# Designing a nanobody against a phage head-tail connector protein

Our target is a phage gp6-like head-tail connector protein from Clostridia. The site is a helical surface with neighboring loops, where hydrophobic side chains lie among positively charged ones.

Target sequence: MNLYADYEYYTSTYKGNLAKEEFEKSIMKASAYVRRITFGRADDNMEMEEVKLAACSVCDLIANDEKVRSKHSGRAVTSENTDGYSVSYESGGNGETADDLLKRNIFDTLLLYLEPTRLLYMGVEL

Starting nanobody (VHH) sequence: EVQLVESGGGLVQPGGSLTLSCAASGFTVSKYAMAWYRQAPGKKRELVAGIYPFNIVMYMDSVKGRFTISRDNAKNSVYLQMNSLRAEDTAVYYCARSKDDDLREDALDHWGQGTLVTVSS

Folding the sequences together gives this model.
């Protein structure tokens, strides 16, 4: 499977803030989303800026979600902190809801970058 | 238990219209990517149209502008409206589910039994 951005592009053009290891951990899943929604057409358009930016932006979403979950997991175990914010962040352990929100943000991001291209076969849902 | 049941196939004249339905049970259809595939006699099964979560739809070039995929969450069902039908649309049509938001044939984990559409003058 092709990766649609490398770390040099991510830092120098996209201006991303992930460490190299964090980027490398998440860029594969980000590229998979770009490939799936374009039904593989991204592979023939790897130099297209919208493809690269979509991959970088989805990579950020995945990596930052992982960081947020790691923090709240430790916080839930200790339980000595004020829990008012944990309820507002859905840290009450509903991982399915958090997964739904992440997926929504991913698809919104994919549309932001890729809808102006001809790589999506978009139709009107009735 | 995940089940997909297609219906609405039949015999139709060229230029006619037909609506296929896919009733899903055992899962919430809005949370998964869903696809319509078709297989004509002697041919490989091919993707026709797909619907991703959040109202994102896709069509193969051969059906774009003639077919419309949609979802009814209250009925937990997916539909394929087929207009301007042609002889080459004759096939068994299958509804399928992907758990990975990937509509490639090998990424679909559940398939219905199929419903036959025949377009004949």
């Amino acid at each position: 499977m092709n990766l649609y951005a490398d770390y040099e592009y991510y830092t120098s053009t996209y201006k991303g803030n992930l460490a190299k290891e964090e980027f490398e951990k998440s860029i594969m899943k980000a590229s998979a989303y770009v490939r799936r929604i374009t039904f593989g057409r991204a592979d023939d358009n790897m130099e297209m800026e919208e493809v690269k930016l979509a991959a970088c932006s989805v990579c950020d979403l995945i990596a930052n979600d992982e960081k947020v979950r790691s923090k709240h997991s430790g916080r839930a175990v200790t339980s000595e902190n004020t829990d008012g914010y944990s309820v507002s962040y859905e840290s009450g352990g509903n991982g399915e809801t958090a997964d739904d929100l992440l997926k929504r943000n991913i698809f919104d991001t994919l549309l932001l970058y890729l809808e102006p291209t001809r790589l999506l076969y978009m139709g009107v849902e009735l | 238990e995940v089940q997909l049941v297609e219906s609405g196939g039949g015999l139709v004249q060229p230029g006619g219209s037909l609506t296929l339905s896919c009733a899903a049970s055992g899962f919430t259809v809005s949370k998964y990517a869903m696809a319509w595939y078709r297989q004509a006699p002697g041919k490989k099964r091919e993707l026709v149209a797909g619907i991703y979560p959040f109202n994102i739809v896709m069509y193969m070039d051969s059906v774009k502008g003639r077919f419309t995929i949609s979802r009814d969450n209250a009925k937990n069902s997916v539909y394929l409206q087929m207009n301007s039908l042609r002889a080459e649309d004759t096939a068994v049509y299958y509804c399928a589910r992907s758990k990975d938001d990937d509509l490639r044939e090998d990424a679909l984990d559940h398939w219905g039994q199929g419903t036959l559409v025949t377009v004949s003058s």

Numbering runs sequentially along each chain and follows no antibody scheme. The target's helices present I37, F107 and L111 alongside the basic R35, R36, K103 and R104, while its loops supply F39 and the stretch from L119 to G123. The binder meets this surface mainly through its CDR2 and CDR3 loops.

Every complex here is a computed model, and every binding outcome is a prediction rather than a measurement. Each mutant is built from, and compared with, the best design so far, which we call the reference.

## Y52F

In CDR2, binder Y52 hydrogen-bonds to the backbone of target R36 and rests against I37 and F107. What is the verdict on removing its hydroxyl with Y52F? Beneficial, the prediction says, and this mutant becomes the reference.

F52 gives up the hydrogen bond but packs against target R36, I37 and F107. Elsewhere, binder L103 reaches target F39, and binder M58 leaves target Y121. This largely nonpolar spot seems to prefer a ring without a polar tip.

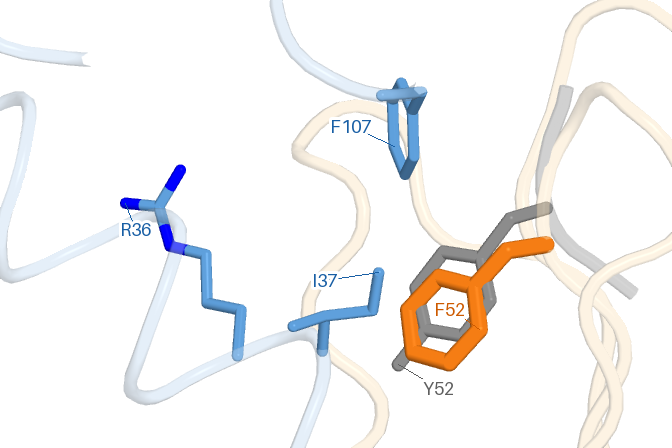
Y52F is shown with the old side chain in gray, the new one in orange, and target R36, I37 and F107 in blue. Dashes in these pictures mark polar contacts in a single prediction; the text follows the consensus of the predictions, so the two can differ.

## V57T

Binder V57, also in CDR2, only grazes target L120 and Y121. How would binding shift with V57T? It would probably not shift, so the reference stays.

T57 hydrogen-bonds to the backbone of target G123. Perhaps that bond only repays the cost of taking the hydroxyl out of water.

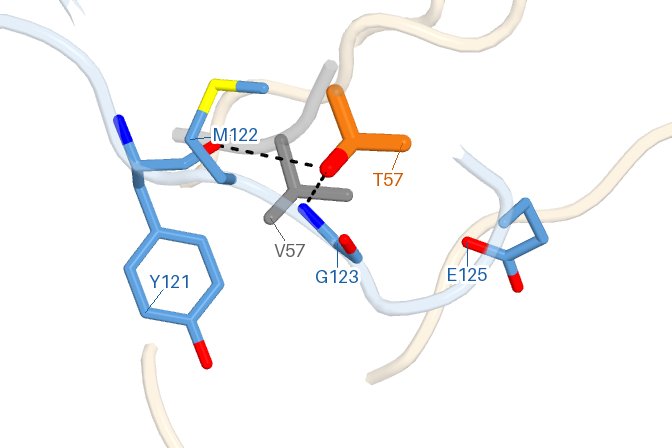
V57T is shown with target Y121, M122, G123 and E125.

## D102W

In CDR3, binder D102 forms salt bridges with target R35 and R36 and lies against R36. Which binds more strongly, the D102W mutant or the reference? The reference, by a wide predicted margin.

W102 packs against both arginines, but the salt bridges are gone, and binder F52 and F54 lose some packing. Bulk apparently cannot replace charge pairing here.

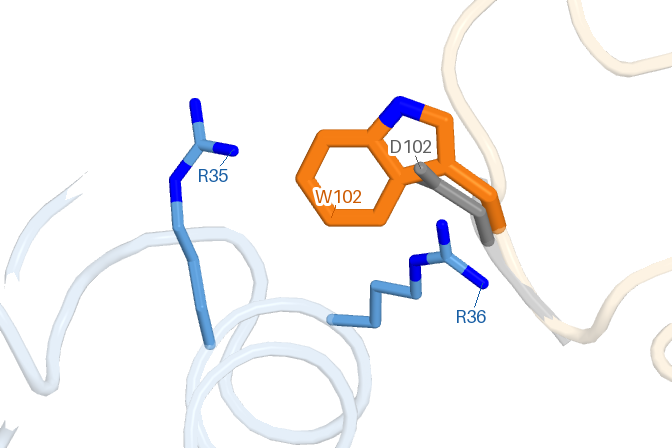
D102W is shown with target R35 and R36.

## D102R

D102R reverses the charge of that same binder aspartate, the partner of target R35 and R36. Does the nanobody bind better? No, it is predicted to bind far worse.

The mutant cannot be placed reliably on the target, so we have no new contacts to read. Repulsion among the arginines is a likely cause.

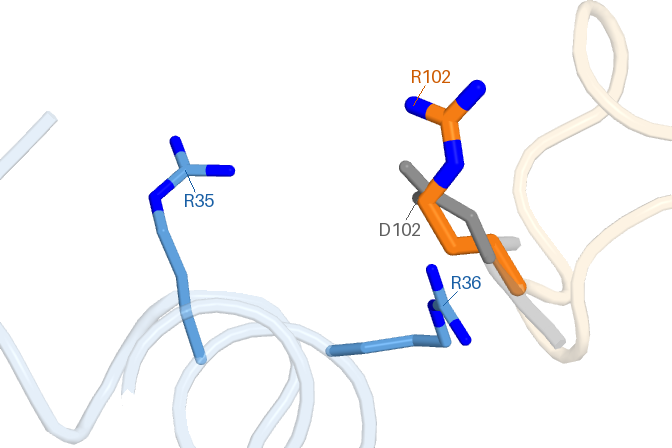
D102R is shown with target R35 and R36.

## L103F

Binder L103 in CDR3 leans on target F39. How should we judge L103F? As neutral in the prediction, so leucine stays.

F103 also leans on target F39, while binder F52 loses touch with target R36. The ring seems to offer no net advantage over leucine.

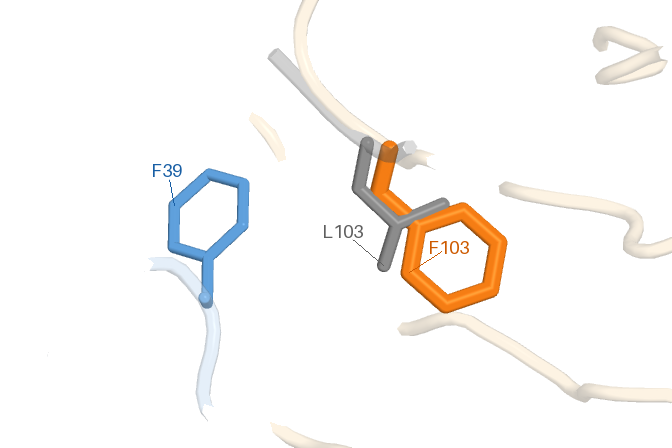
L103F is shown with target F39.

## P53H, F54R, D101S and L103I

In CDR2, binder P53 touches target F107, and binder F54 covers target K103, R104 and F107. In CDR3, binder D101 pairs with target K103 and touches F107, while binder L103 meets target F39. What would P53H, F54R, D101S and L103I together do to binding? They would likely weaken it greatly, and none is kept.

No dependable complex emerges. Losing a ring and an acid while adding arginine near basic target residues is plausibly costly, but we cannot single out one change.

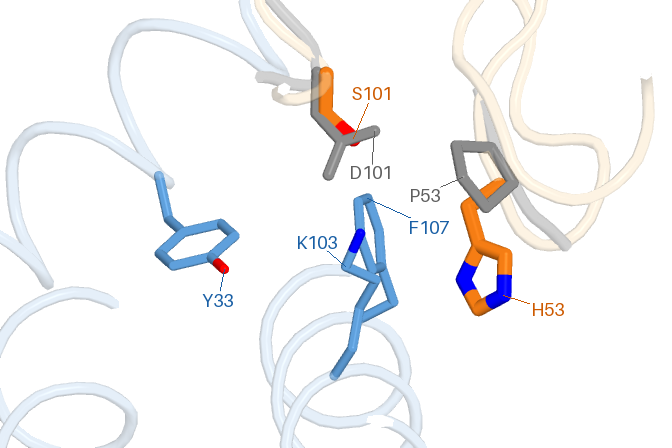
D101S and P53H are shown with target Y33, K103 and F107, with the mutant laid onto the earlier design's pose.

## D102S

D102S puts a small, neutral side chain where the binder's aspartate pairs with target R35 and R36. How does it rank against the reference? The reference is expected to bind far more strongly.

The mutant's placement is uncertain. Serine is neither bulky nor positive, so the result suggests that losing aspartate is itself the problem.

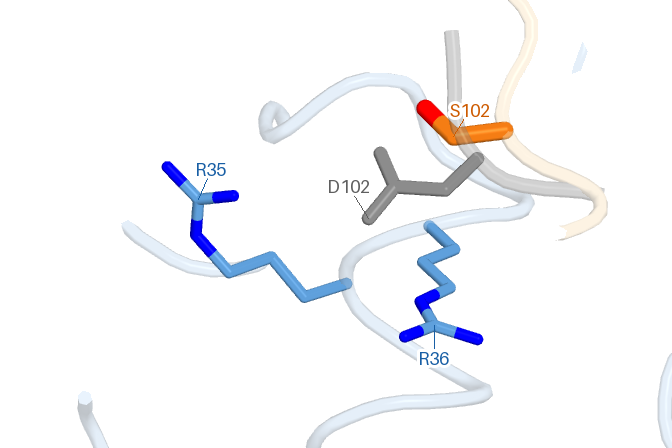
D102S is shown with target R35 and R36.

## M58D

Binder M58 in CDR2 lies against target I37, T38 and F39. Is binding better with M58D? No, the computed outcome is far worse.

D58 gains a salt bridge with target R41, and binder V57 gains a backbone hydrogen bond with target Y121. However, the methionine's packing disappears, binder M60 leaves target F39, and binder K64 comes near the like-charged target R41. The salt bridge probably cannot pay for those losses and for confining a charge.

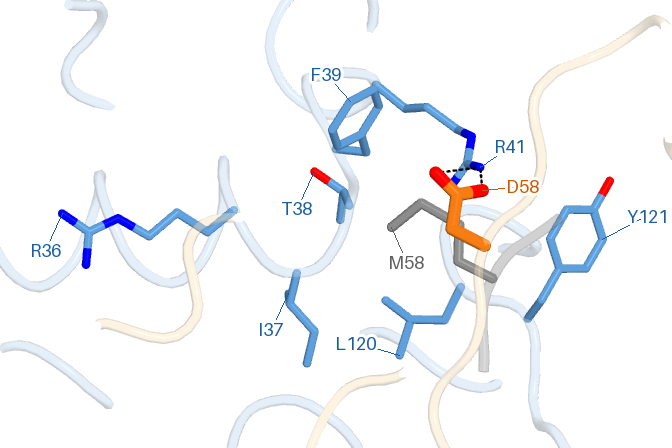
M58D is shown with target residues including I37, T38, F39 and R41.

## F52V

The ring of binder F52 contacts target R36, I37 and F107. What is the verdict on shrinking it with F52V? Strongly detrimental to predicted binding.

The modeling settles on no trustworthy arrangement. Valine is hydrophobic, but it is probably too short to fill the ring's place.

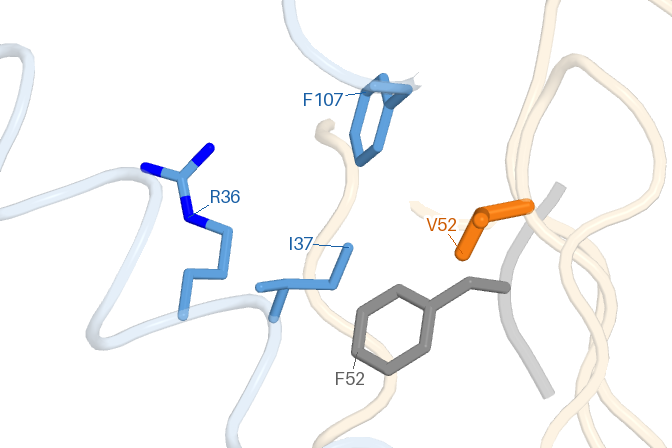
F52V is shown with target R36, I37 and F107.

## M58A

M58A trims the binder side chain that rests on target I37, T38 and F39 to a methyl group. How would binding respond? It would likely weaken, so the reference stands.

A58 makes only a glancing contact with target Y121. Alanine seems to surrender the packing and supply nothing in exchange.

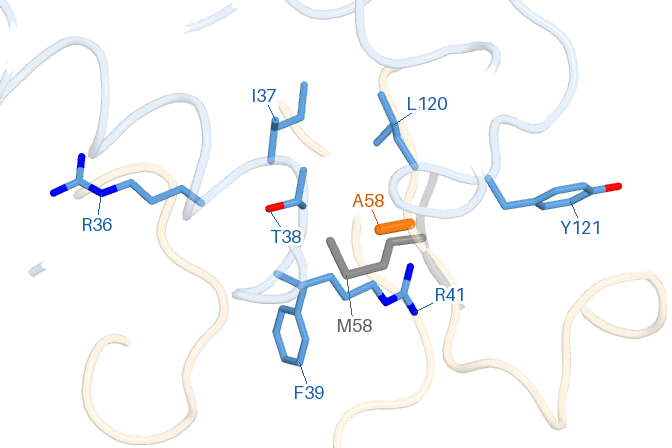
M58A is shown with target residues including I37, T38, F39 and Y121.

## F52I

F52I offers isoleucine where the binder's ring meets target R36, I37 and F107. Which binds more strongly, mutant or reference? The prediction heavily favors the reference.

The mutant's contacts cannot be assigned with confidence. Taken with valine, it suggests that this position needs a broad aromatic face as well as hydrophobicity.

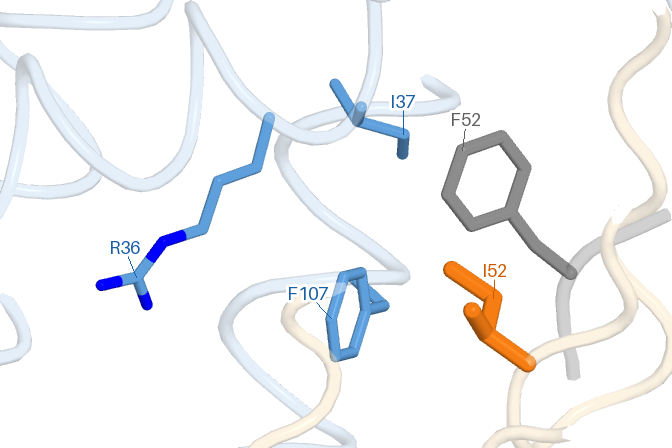
F52I is shown with target R36, I37 and F107.

## I56V, M58G, K99R and R104S

In CDR2, binder I56 touches target I37, F107 and L111, and binder M58 touches target I37, T38 and F39. In CDR3, binder K99 has no lasting partner, while binder R104 lies against the like-charged target R35. Do I56V, M58G, K99R and R104S together improve binding? No, it is predicted to be far worse, and all are dropped.

V56 keeps target I37 and L111 but loses F107, and G58 merely brushes target F39 and L120. Neither R99 nor S104 holds a steady contact, and binder D102 loses its salt bridge with target R35. Thinner CDR2 packing would fit the M58A result, though no change is isolated here.

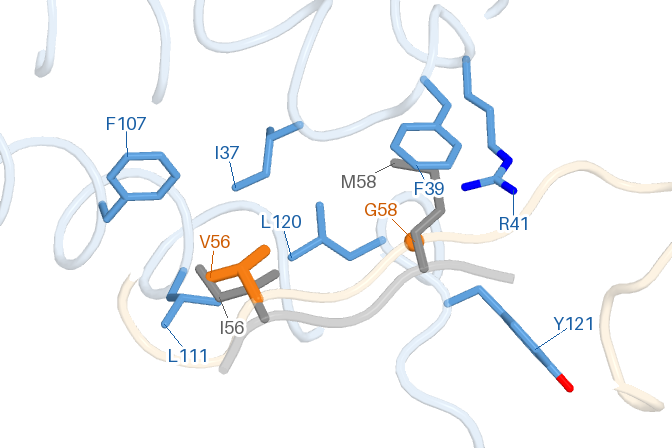
I56V and M58G are shown with target residues including I37, F39, F107 and L111.

## D102E

D102E keeps the binder's negative charge opposite target R35 and R36 but lengthens the side chain by one carbon. What is the verdict? Severely detrimental, according to the prediction, so aspartate stays.

There is no reliable bound structure to inspect. Since charge is conserved, we can infer that aspartate's short reach, or its influence on loop shape, matters too.

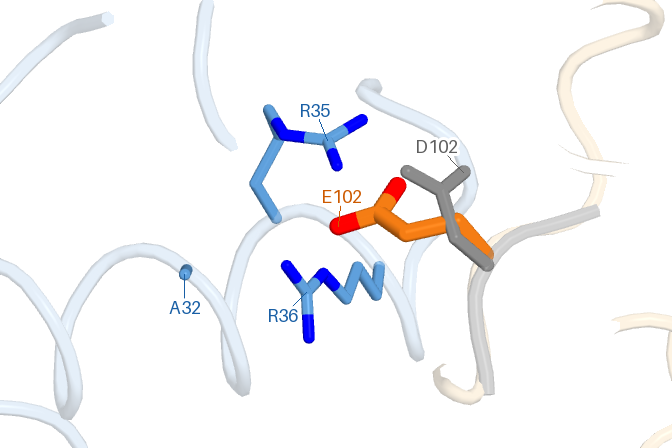
D102E is shown with target A32, R35 and R36, with the mutant laid onto the earlier design's pose.

## M58N

M58N places a neutral amide where the binder's methionine contacts target I37, T38 and F39. How would binding shift? It would probably strengthen, and this mutant, which also carries Y52F, becomes the reference.

N58 hydrogen-bonds to the backbones of target I37, L119 and Y121, bonds to R41 as well, and still packs against F39. Binder D61 gains a salt bridge with target R41, and binder F52 reaches target F39 as binder M60 leaves it.

An amide both donates and accepts hydrogen bonds, which likely suits this stretch of available backbone. Aspartate's charged side chain cannot donate, and alanine's can do neither.

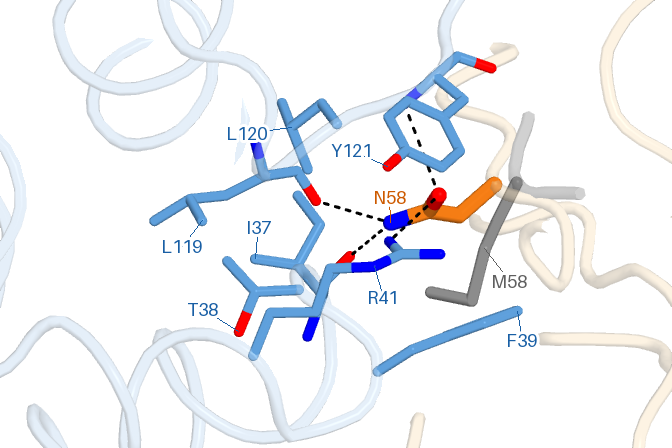
M58N is shown with target residues including I37, F39, R41, L119 and Y121.

## F52Y, N55G, V57T and N58G

Binder F52 now contacts target R36, I37, F39 and F107. Binder N55 skims target M122, binder V57 rests on it, and binder N58 holds the network just described. How does a mutant with F52Y, N55G, V57T and N58G rank? Far below the reference in predicted binding, so it is set aside.

The binder shifts on the target. Y52 retains only target F107, G55 and T57 have no steady partners, and G58 hardly reaches target M122. Binder P53 and F54 both come away from target F107. Losing the asparagine network is a plausible cause, but the other changes may contribute.

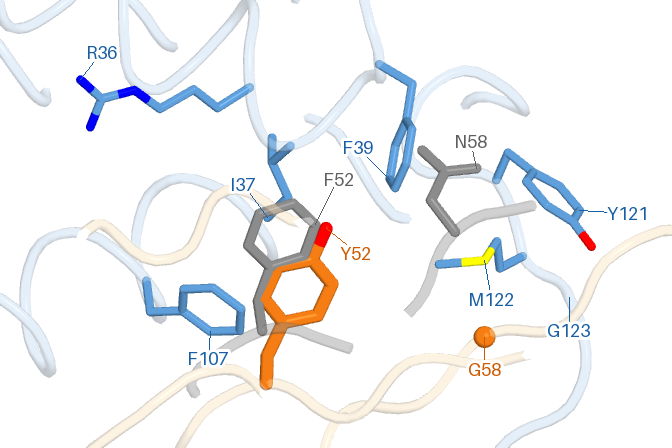
F52Y and N58G are shown with target residues including I37, F39, F107 and M122.

## F54S, V57Y, D101E and D102I

Binder F54 covers target K103, R104 and F107, and binder V57 touches target M122. Binder D101 and D102 form salt bridges with target K103 and R36, respectively. Does the nanobody bind better with F54S, V57Y, D101E and D102I? No, it is expected to bind far worse, and the reference remains.

No convincing placement is found. Given the other substitutions for D102, its loss could be enough, so we learn little about the remaining changes individually.

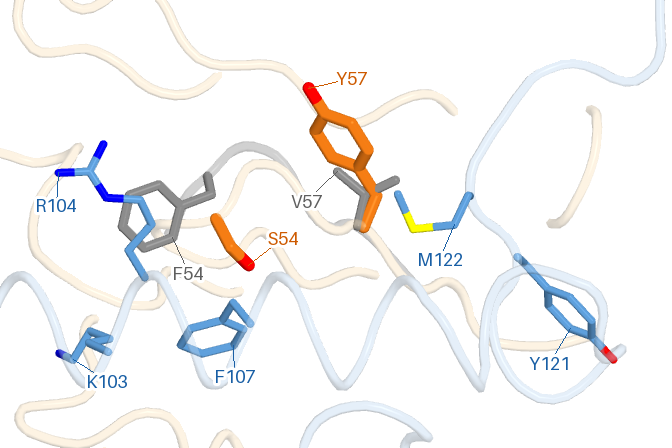
V57Y and F54S are shown with target K103, R104, F107, Y121 and M122, with the mutant laid onto the earlier design's pose.

## P53L, N55D, V57T and R104F

Binder P53 contacts target K103 and F107, binder N55 grazes target M122, and binder V57 packs against that methionine. Binder R104 sits near the like-charged target R35. What is the verdict on P53L, N55D, V57T and R104F together? Beneficial in the prediction, and the mutant becomes the reference.

L53 keeps the proline's partners, D55 still only grazes target M122, and T57 hydrogen-bonds to the backbone of target Y121. Binder F104 packs against target R35, R36 and F39, and binder M60 regains target F39. Exchanging repulsion for packing is an attractive explanation, but the credit belongs to the set. V57T alone looks neutral in an earlier background.

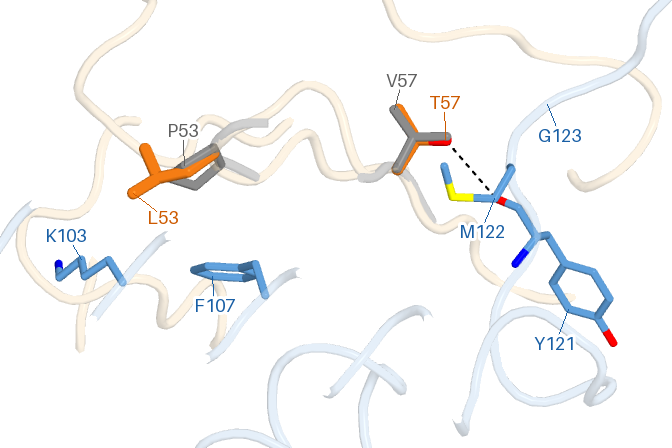
V57T and P53L are shown with target K103, F107, Y121, M122 and G123.

## The design with Y52F, P53L, N55D, V57T, M58N and R104F

This mutant is the best design overall. It is predicted to bind far better than the starting nanobody, and its interface is modeled with confidence.

Final sequence: EVQLVESGGGLVQPGGSLTLSCAASGFTVSKYAMAWYRQAPGKKRELVAGIFLFDITNYMDSVKGRFTISRDNAKNSVYLQMNSLRAEDTAVYYCARSKDDDLFEDALDHWGQGTLVTVSS

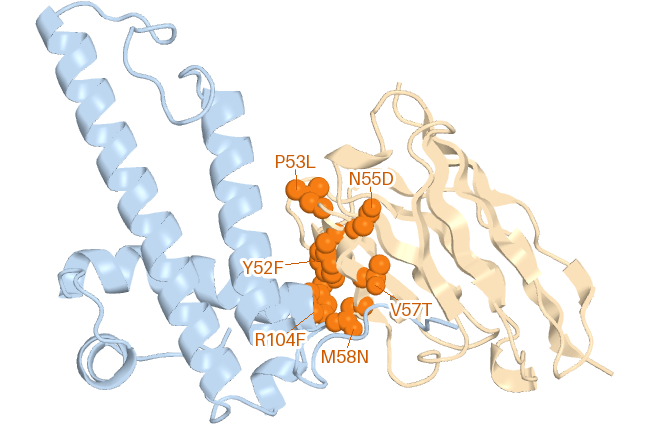
The whole final complex is shown with the target in pale blue, the binder in pale orange, and the side chains that differ from the start as orange spheres.

## What does this target want from a binder?

Over target I37, F107 and L111, the predictions favor hydrophobic cover from CDR2. Binder position 52 does best with phenylalanine among the residues tried. Binder L53, F54 and I56 complete the cover, although none of those positions is tested alone.

Between target I37 and the loop around Y121, they favor a neutral hydrogen-bonding side chain, asparagine at binder position 58. Nearby, binder T57 bonds to the target's backbone and framework D61 pairs with target R41.

Along the target's basic residues, they favor well-placed acids, above all binder D102 facing target R36, with binder D101 facing target K103. The best design also has phenylalanine in place of arginine at binder position 104, beside target R35, though that evidence comes from a combined change.

The predictions argue against replacing binder D102, even with glutamate, against branched aliphatic residues at position 52, and against aspartate or a tiny side chain at position 58. They also caution against trusting a new hydrogen bond or salt bridge on sight, since its value appears to depend on what is given up to make it.